The target is a CBS domain-containing protein from Cystobacterineae, possibly just one domain of it. Its binding site is mostly helical, with nonpolar surface flanked by charged side chains and a glycine-containing loop.

Target sequence: MPTFVREFMLGDIAVLDPWTPLREAAARMARSGHGFIVIADAKRIRGLVTLRRLILGAELAAQGYPLHGVGDLASSHFILAREDEPLARLAPRMARAGVRLAVVVGEDGQVSGVITNLELARAERRRQRRLQAVDLSSEGSFPASDPPSWTGTMAG

Starting 87-residue minibinder: SGAEFDVRFRVDTARLLADYELGPESDEAYRLAREAEQQLQQLLLLVLDYREARRRAGRSRRDDRRAERAGRELERRYREFMRRFGN

Modelled complex:
């Protein structure tokens, strides 16, 4: 059974207008519990703002730089993913696009989450642990005449 | 003072975010990275609130007290964050 994006994505992502003030955007991000907000205008995804970019924006504002809204901090350095997309297909897509993040959309095209290479790595570690457990449980069914030399790998 | 922690927030958070962007090698490191991110979200709000209160200081005793309280809260939360996630 493939592992799907929805199993590892970060849900409950705030979606904000580009004109949202910086303080309100920070509060909405904090309420969601995740370090991402999606910027949308008329149901169109315009960009993504990470916590790192909000912190940069707070510094720019402190220096007097005139921000018109959180949209000034948005980047398009992401791709779109579907909730039902296998992670095995998403990971190469992110690598080819050179992005560390995908915005996840549901069946109706609305934003349902965000998934990053951190979640992909967590999913890969879970997959590897499961494969190691299966290999151990099937030790007596190895096709080779010699026993496997895997001793110690399961301990570390 | 609040001003001191305001300056250190910029320096320390840039370093910490770079460290956590490198990808955690274990499930425990992943959970800590996400928790640190959540704590930084709260610190950002405190910094923004402190900066606004500081801008209003000097107008009234109420504004002065508000700025002092905001600075103390920022200092307390920043020290807690750095104890747990710093260095």
């Amino acid at each position: 059974m493939p592992t799907f994006v929805r199993e590892f994505m970060l849900g409950d992502i705030a979606v904000l207008d580009p004109w949202t003030p910086l303080r309100e955007a920070a509060a909405r991000m904090a309420r969601s519990g995740h370090g991402f907000i999606v910027i949308a205008d008329a149901k169109r995804i315009r960009g993504l703002v990470t916590l790192r970019r909000l912190i940069l924006g707070a510094e720019l504002a402190a220096q007097g730089y005139p921000l018109h809204g959180v949209g000034d901090l948005a980047s398009s350095h992401f791709i779109l993913a579907r909730e039902d997309e296998p992670l095995a297909r998403l990971a190469p897509r992110m690598a080819r696009a050179g992005v560390r993040l995908a915005v996840v959309v549901g069946e109706d095209g609305q934003v349902s989450g965000v998934i990053t290479n951190l979640e992909l790595a967590r999913a890969e570690r879970r997959r590897q642990r499961r494969l190691q457990a299966v290999d151990l449980s099937s030790e007596g069914s190895f096709p080779a005449s010699d026993p496997p030399s895997w001793t110690g790998t399961m301990a570390g | 003072s609040g001003a001191e922690f305001d300056v250190r927030f910029r320096v320390d958070t840039a370093r910490l975010l770079a460290d956590y962007e490198l990808g955690p090698e274990s499930d425990e490191a992943y959970r800590l990275a996400r928790e640190a991110e959540q704590q930084l979200q709260q610190l950002l709000l405190l910094v923004l609130d402190y900066r606004e209160a500081r801008r209003r200081a000097g107008r009234s005793r109420r504004d002065d007290r508000r700025a002092e309280r905001a600075g103390r809260e920022l200092e307390r939360r920043y020290r807690e964050f750095m104890r747990r996630f710093g260095n």

Every structure, gain, loss and neutral result here is a computational estimate, not a measurement. All mutations are in the binder.

Problem: Loop residue S26 makes a backbone hydrogen bond to target R125. In helix 2, Q42 grazes target A30 and L48 rests against target R23. Is a colleague right to expect weaker binding from S26->W + Q42->L + L48->V?

Solution: Yes, predicted binding is far weaker. No reliable pose emerges, so contacts cannot identify the cause.

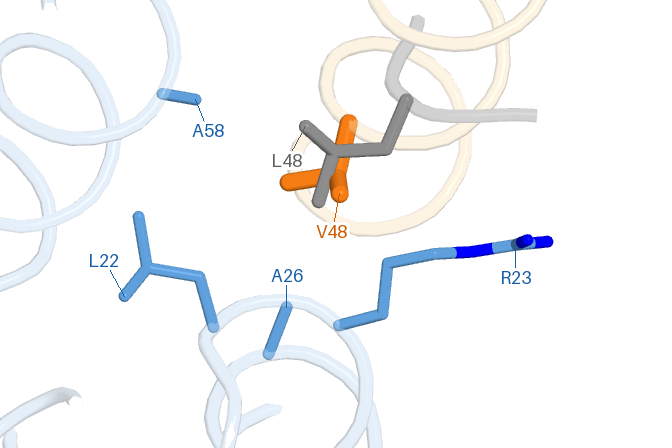
L48->V beside target L22, R23, A26 and A58, with the old side chain gray, the new orange and target residues blue. Here and below, any dashes link polar atoms that lie close in one sampled model; the description keeps to bonds found in a majority of the models.

Problem: E21 in helix 1 has a backbone hydrogen bond to target R100, and L48 touches target R23. What is the likely effect of E21->I + L48->M?

Solution: Likely no real change. I21 brushes target L118, and M48 adds target L22 and A58. Lost contacts, including binder R10's salt bridge, may offset that packing.

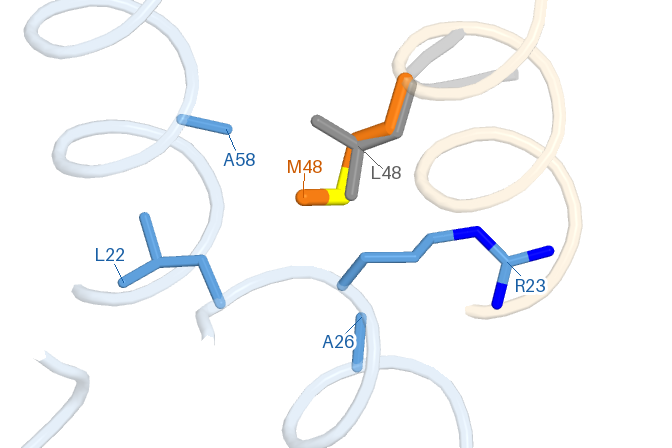
L48->M beside target L22, R23, A26 and A58.

Problem: In helix 2, E37 meets target G35, and L45 covers target R23, A26 and A27. Is the E37->D + L45->K mutant a stronger binder?

Solution: No, it is predicted to be far weaker, with no dependable pose. Lysine may suit the alanines and positive arginine poorly, and aspartate may be too short.

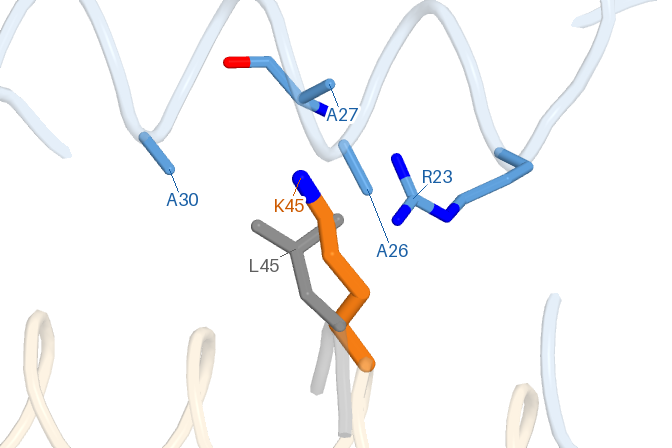
L45->K, overlaid on the earlier pose, beside target R23, A26 and A27.

Problem: F9 in helix 1 contacts target I55, while loop residue P24 touches target L118 and has a backbone hydrogen bond to target R125. Does F9->W + P24->A weaken binding, as a colleague suspects?

Solution: No, predicted binding is stronger, making this the best design so far. W9 adds a hydrogen bond to target E59 and A24 preserves proline's contacts, though binder E21 loses its backbone bond. Either the new bond or a more adaptable loop could help.

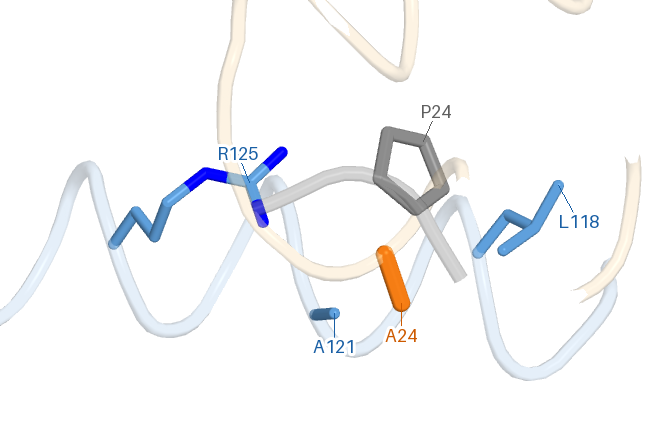
P24->A beside target L118, A121 and R125.

Problem: In helix 1, R10 lies against target E59 and Y20 skims target L118. Q38 in helix 2 hydrogen-bonds to target G33's backbone. What should R10->E + Y20->W + Q38->R do?

Solution: Little change is predicted. W20 remains peripheral, R38 touches target G33 without the bond, and E10 puts like charge near target E59. These positions seem tolerant.

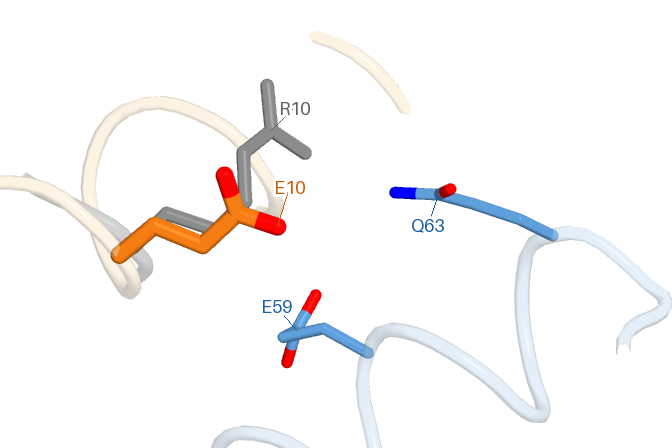
R10->E beside target E59 and Q63.

Problem: R10 contacts target E59. Q41 in helix 2 sits against target M29, A30 and L51 and hydrogen-bonds to target H34's backbone. Does R10->E + Q41->I strengthen binding?

Solution: No, modelled binding is equivalent. E10 again faces like charge, I41 packs against all four of glutamine's partners, and binder E37 gains a hydrogen bond to target G35's backbone. Gains and losses may balance.

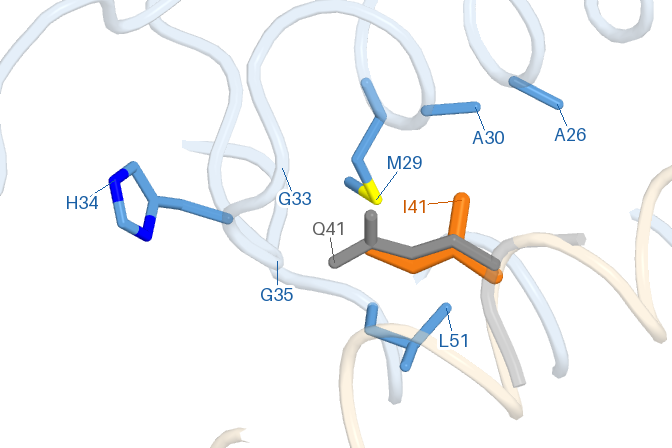
Q41->I beside target M29, A30, H34 and L51.

Problem: Y30 in helix 2 lies across target L118, E119 and R122, hydrogen-bonding to the glutamate, and L48 meets target R23. A colleague thinks Y30->L + L48->H binds more poorly. Do you agree?

Solution: Yes, a large loss is predicted, and the pose is uncertain. Leucine lacks tyrosine's ring and hydroxyl, which may matter, but the more polar histidine could also contribute.

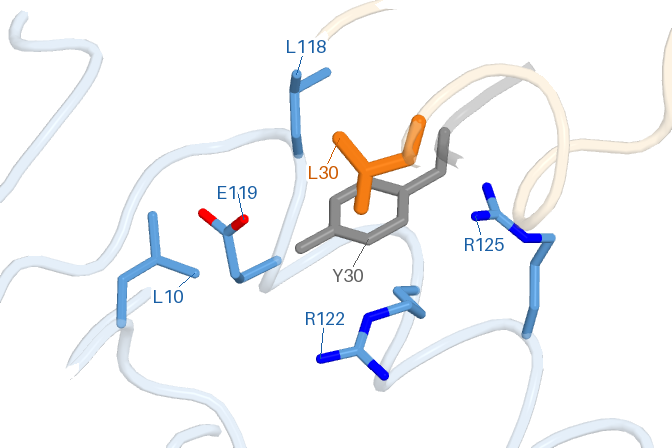
Y30->L, overlaid on the earlier pose, beside target L118, E119 and R122.

Problem: Loop residue E25 lightly touches target R125, as Q42 does target A30. What is the likely effect of E25->W + Q42->E?

Solution: A large predicted loss in binding. W25 still only grazes the arginine, E42 has no lasting contact, and packing increases elsewhere. The contacts do not explain this result.

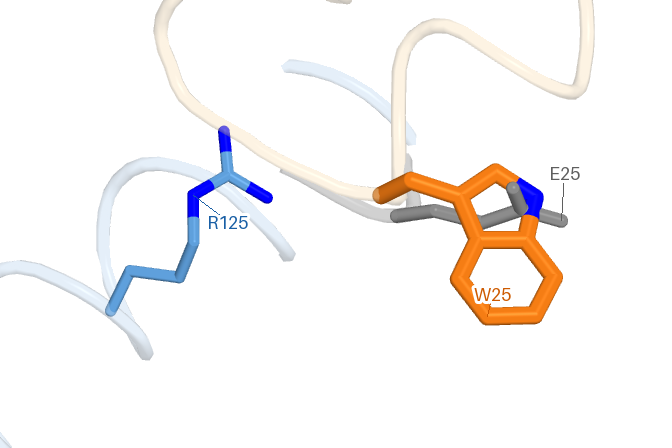
E25->W beside target R125.

Problem: Y30 engages target L118, E119 and R122, and L45 covers target R23, A26 and A27. Is Y30->Q + L45->M stronger than the best design so far?

Solution: No, computed binding is much weaker. Q30 keeps only target L118, M45 loses target R23, and hydrogen bonds to target R125 and T116 disappear. Tyrosine may brace this region, though its effect is not isolated.

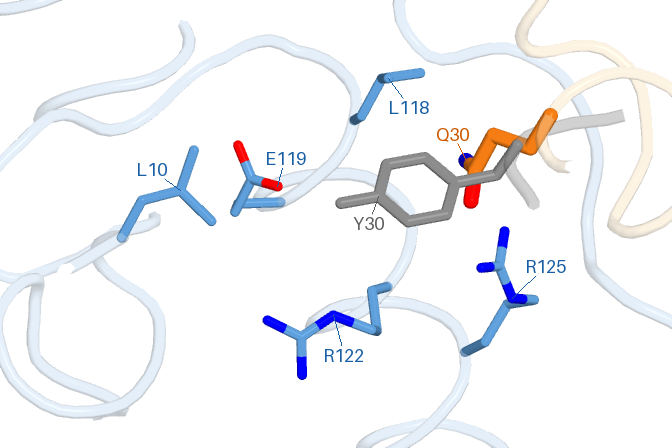
Y30->Q beside target L118, E119 and R122.

Problem: W9 contacts target I55 and E59, and Q41 meets target M29, A30, H34 and L51. R51 in helix 2 salt-bridges to target E59 and touches target A62. Is a colleague right that W9->F + Q41->I + R51->Q weakens binding?

Solution: No, predicted binding improves, and all three mutations carry forward. F9 keeps target I55, I41 retains the packing, and Q51 hydrogen-bonds to target A58's backbone. Binder R10 gains target I55 and L56, and binder E37 bonds to target G35. A closer overall fit may outweigh the lost polar contacts.

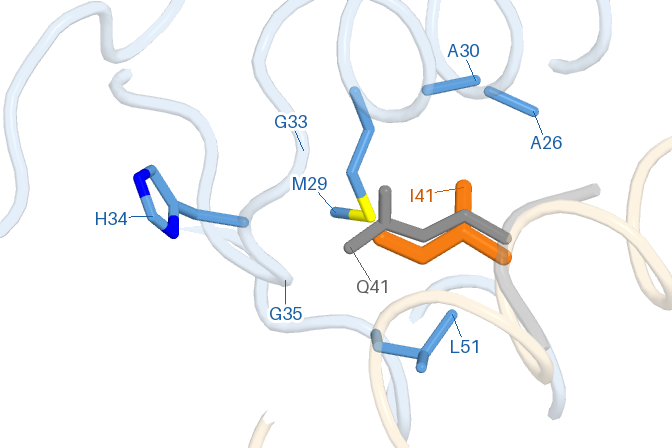
Q41->I beside target M29, A30, H34 and L51.

Problem: F9 touches target I55, and L44 in helix 2 nestles against target A26, L54 and I55. What should F9->I + L44->I do?

Solution: Binding is expected to fall. I9 has no stable contact, I44 loses target A26, and binder R10 loses target L56. Isoleucine, branching near the backbone, may lack the reach or shape needed.

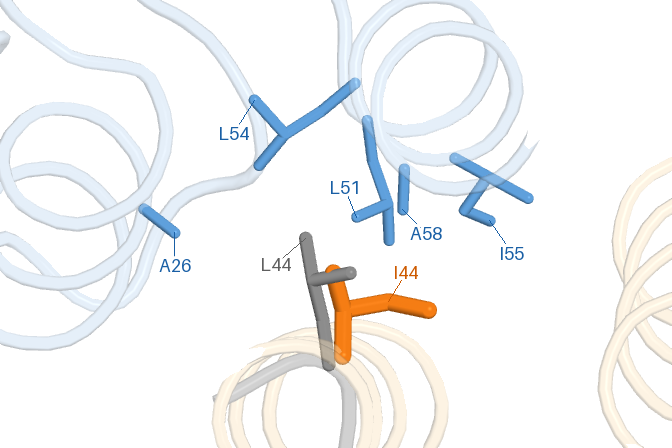
L44->I beside target A26, L54 and I55.

Problem: In helix 2, L40 contacts target L51, and D49 salt-bridges to target R23. Is the L40->F + D49->P mutant a stronger binder?

Solution: No, it is modelled as far weaker. F40 adds target I55, but P49 touches target R23 without a salt bridge, and packing shifts elsewhere. The lost charge and proline's tendency to distort helices are plausible causes.

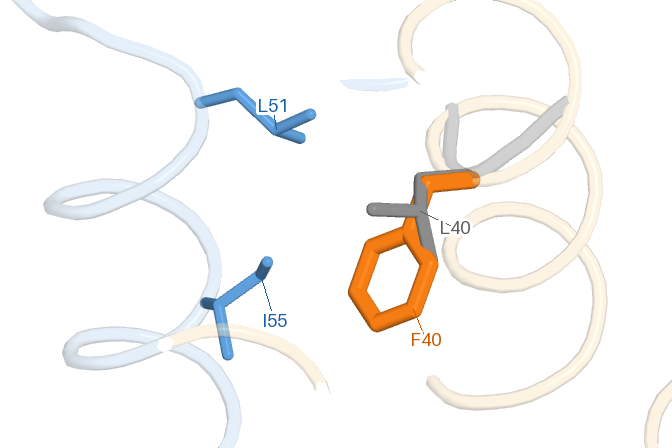
L40->F beside target L51 and I55.

Problem: In helix 1, V7 brushes target E59, and D12 has no consistent target contact. A colleague expects poorer binding from V7->R + D12->E. What is your opinion?

Solution: Predicted binding is stronger, and this becomes the best design so far. R7 still only brushes target E59, E12 remains unengaged, and binder Q51 gains packing against target A58. Charge attraction might help, but the contacts explain little.

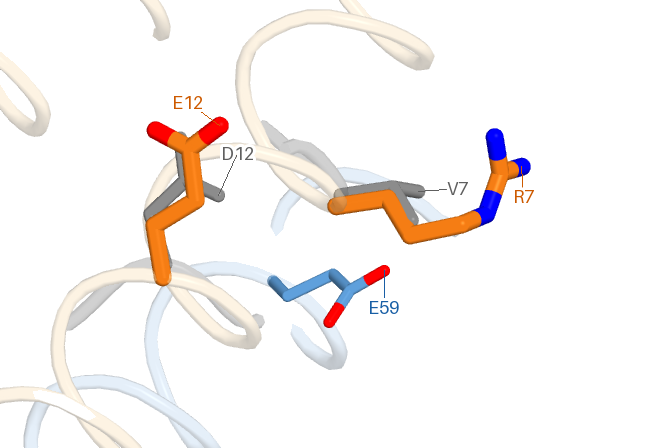
V7->R + D12->E with target E59.

Problem: R34 in helix 2 hydrogen-bonds to target T116 and salt-bridges to target E119. L45 and L48 together cover target L22, R23, A26, A27 and A58. What is the likely effect of R34->Y + L45->Y + L48->D?

Solution: A steep predicted loss, without a trustworthy pose. A removed charge pair, crowding near the alanines or charge on nonpolar surface could each be responsible.

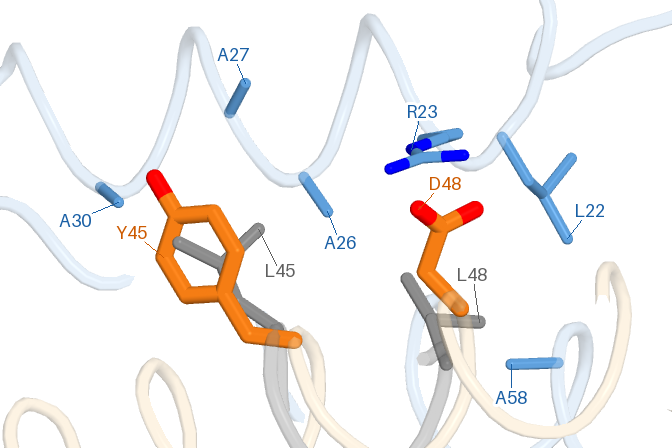
L45->Y + L48->D beside target L22, R23, A26, A27 and A58.

Problem: E37 hydrogen-bonds to target G35's backbone, and L45 rests on target R23, A26 and A27. Does E37->D + L45->F bind more strongly?

Solution: No, far more weakly in the prediction. F45 keeps leucine's partners, but D37 merely grazes target L51, and binder Q38 loses its bond to target G33. Aspartate may not reach the loop, or phenylalanine's bulk may displace the helix.

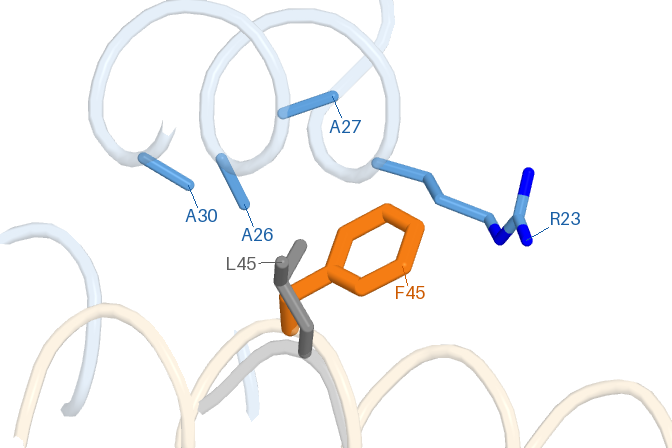
L45->F beside target R23, A26 and A27.

Problem: R7 skims target E59, and I41 fits against target M29, A30, H34 and L51. Is R7->K + I41->Q weaker, as a colleague believes?

Solution: No, computed binding is comparable, and neither mutation is kept. K7 preserves the charge. Q41 regains its hydrogen bond to target H34 while binder E37 loses its bond to target G35, perhaps an even trade.

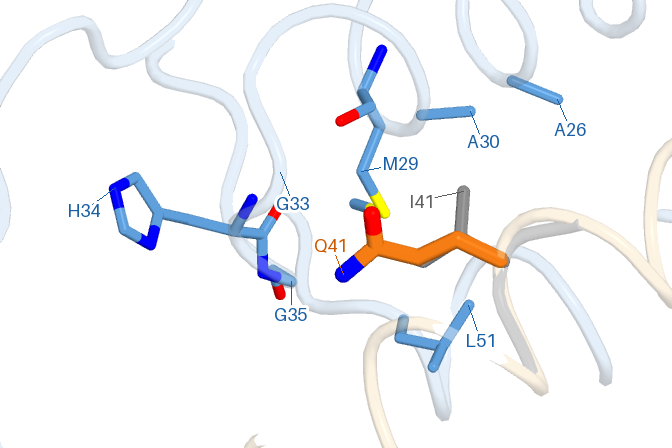
I41->Q beside target M29, A30, H34 and L51.

The best design overall carries V7->R + D12->E + P24->A + Q41->I + R51->Q. It has a confidently modelled interface and is predicted to bind far better than the start.

Final sequence: SGAEFDRRFRVETARLLADYELGAESDEAYRLAREAEQQLIQLLLLVLDYQEARRRAGRSRRDDRRAERAGRELERRYREFMRRFGN

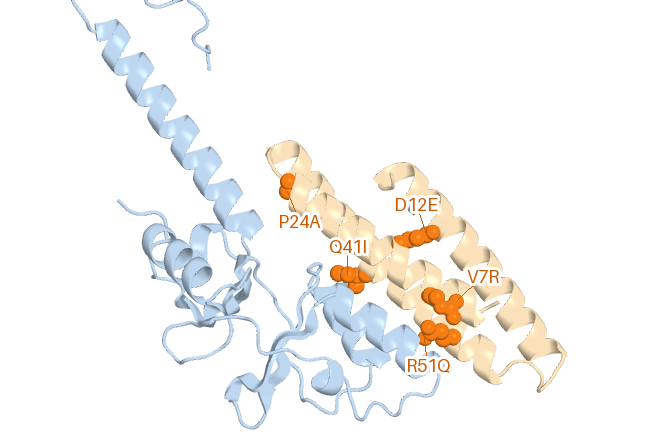
The final complex, with the target pale blue, the binder pale orange and side chains that differ from the start as orange spheres.

The predictions favor a binder whose helix 2 lays leucines at 40, 44, 45 and 48 across the target's nonpolar surface around A26, L51 and I55, with an aromatic residue at binder position 9 alongside. Binder position 41 accepts isoleucine or glutamine. Around this core, they favor keeping Y30 and R34 against target E119, E37 at target G35, D49 at target R23, and the binder's loop backbone and D27 at target R125. Alanine at 24, glutamine at 51 and a positive residue at 7 accompany gains, while position 10 tolerates charge reversal.

They disfavor shortening binder E37, replacing Y30 or L45, isoleucines at 9 and 44, aspartate at 48, proline at 49, and loop tryptophans paired with changes to Q42. These mutations all come in combinations, so each individual preference remains an inference.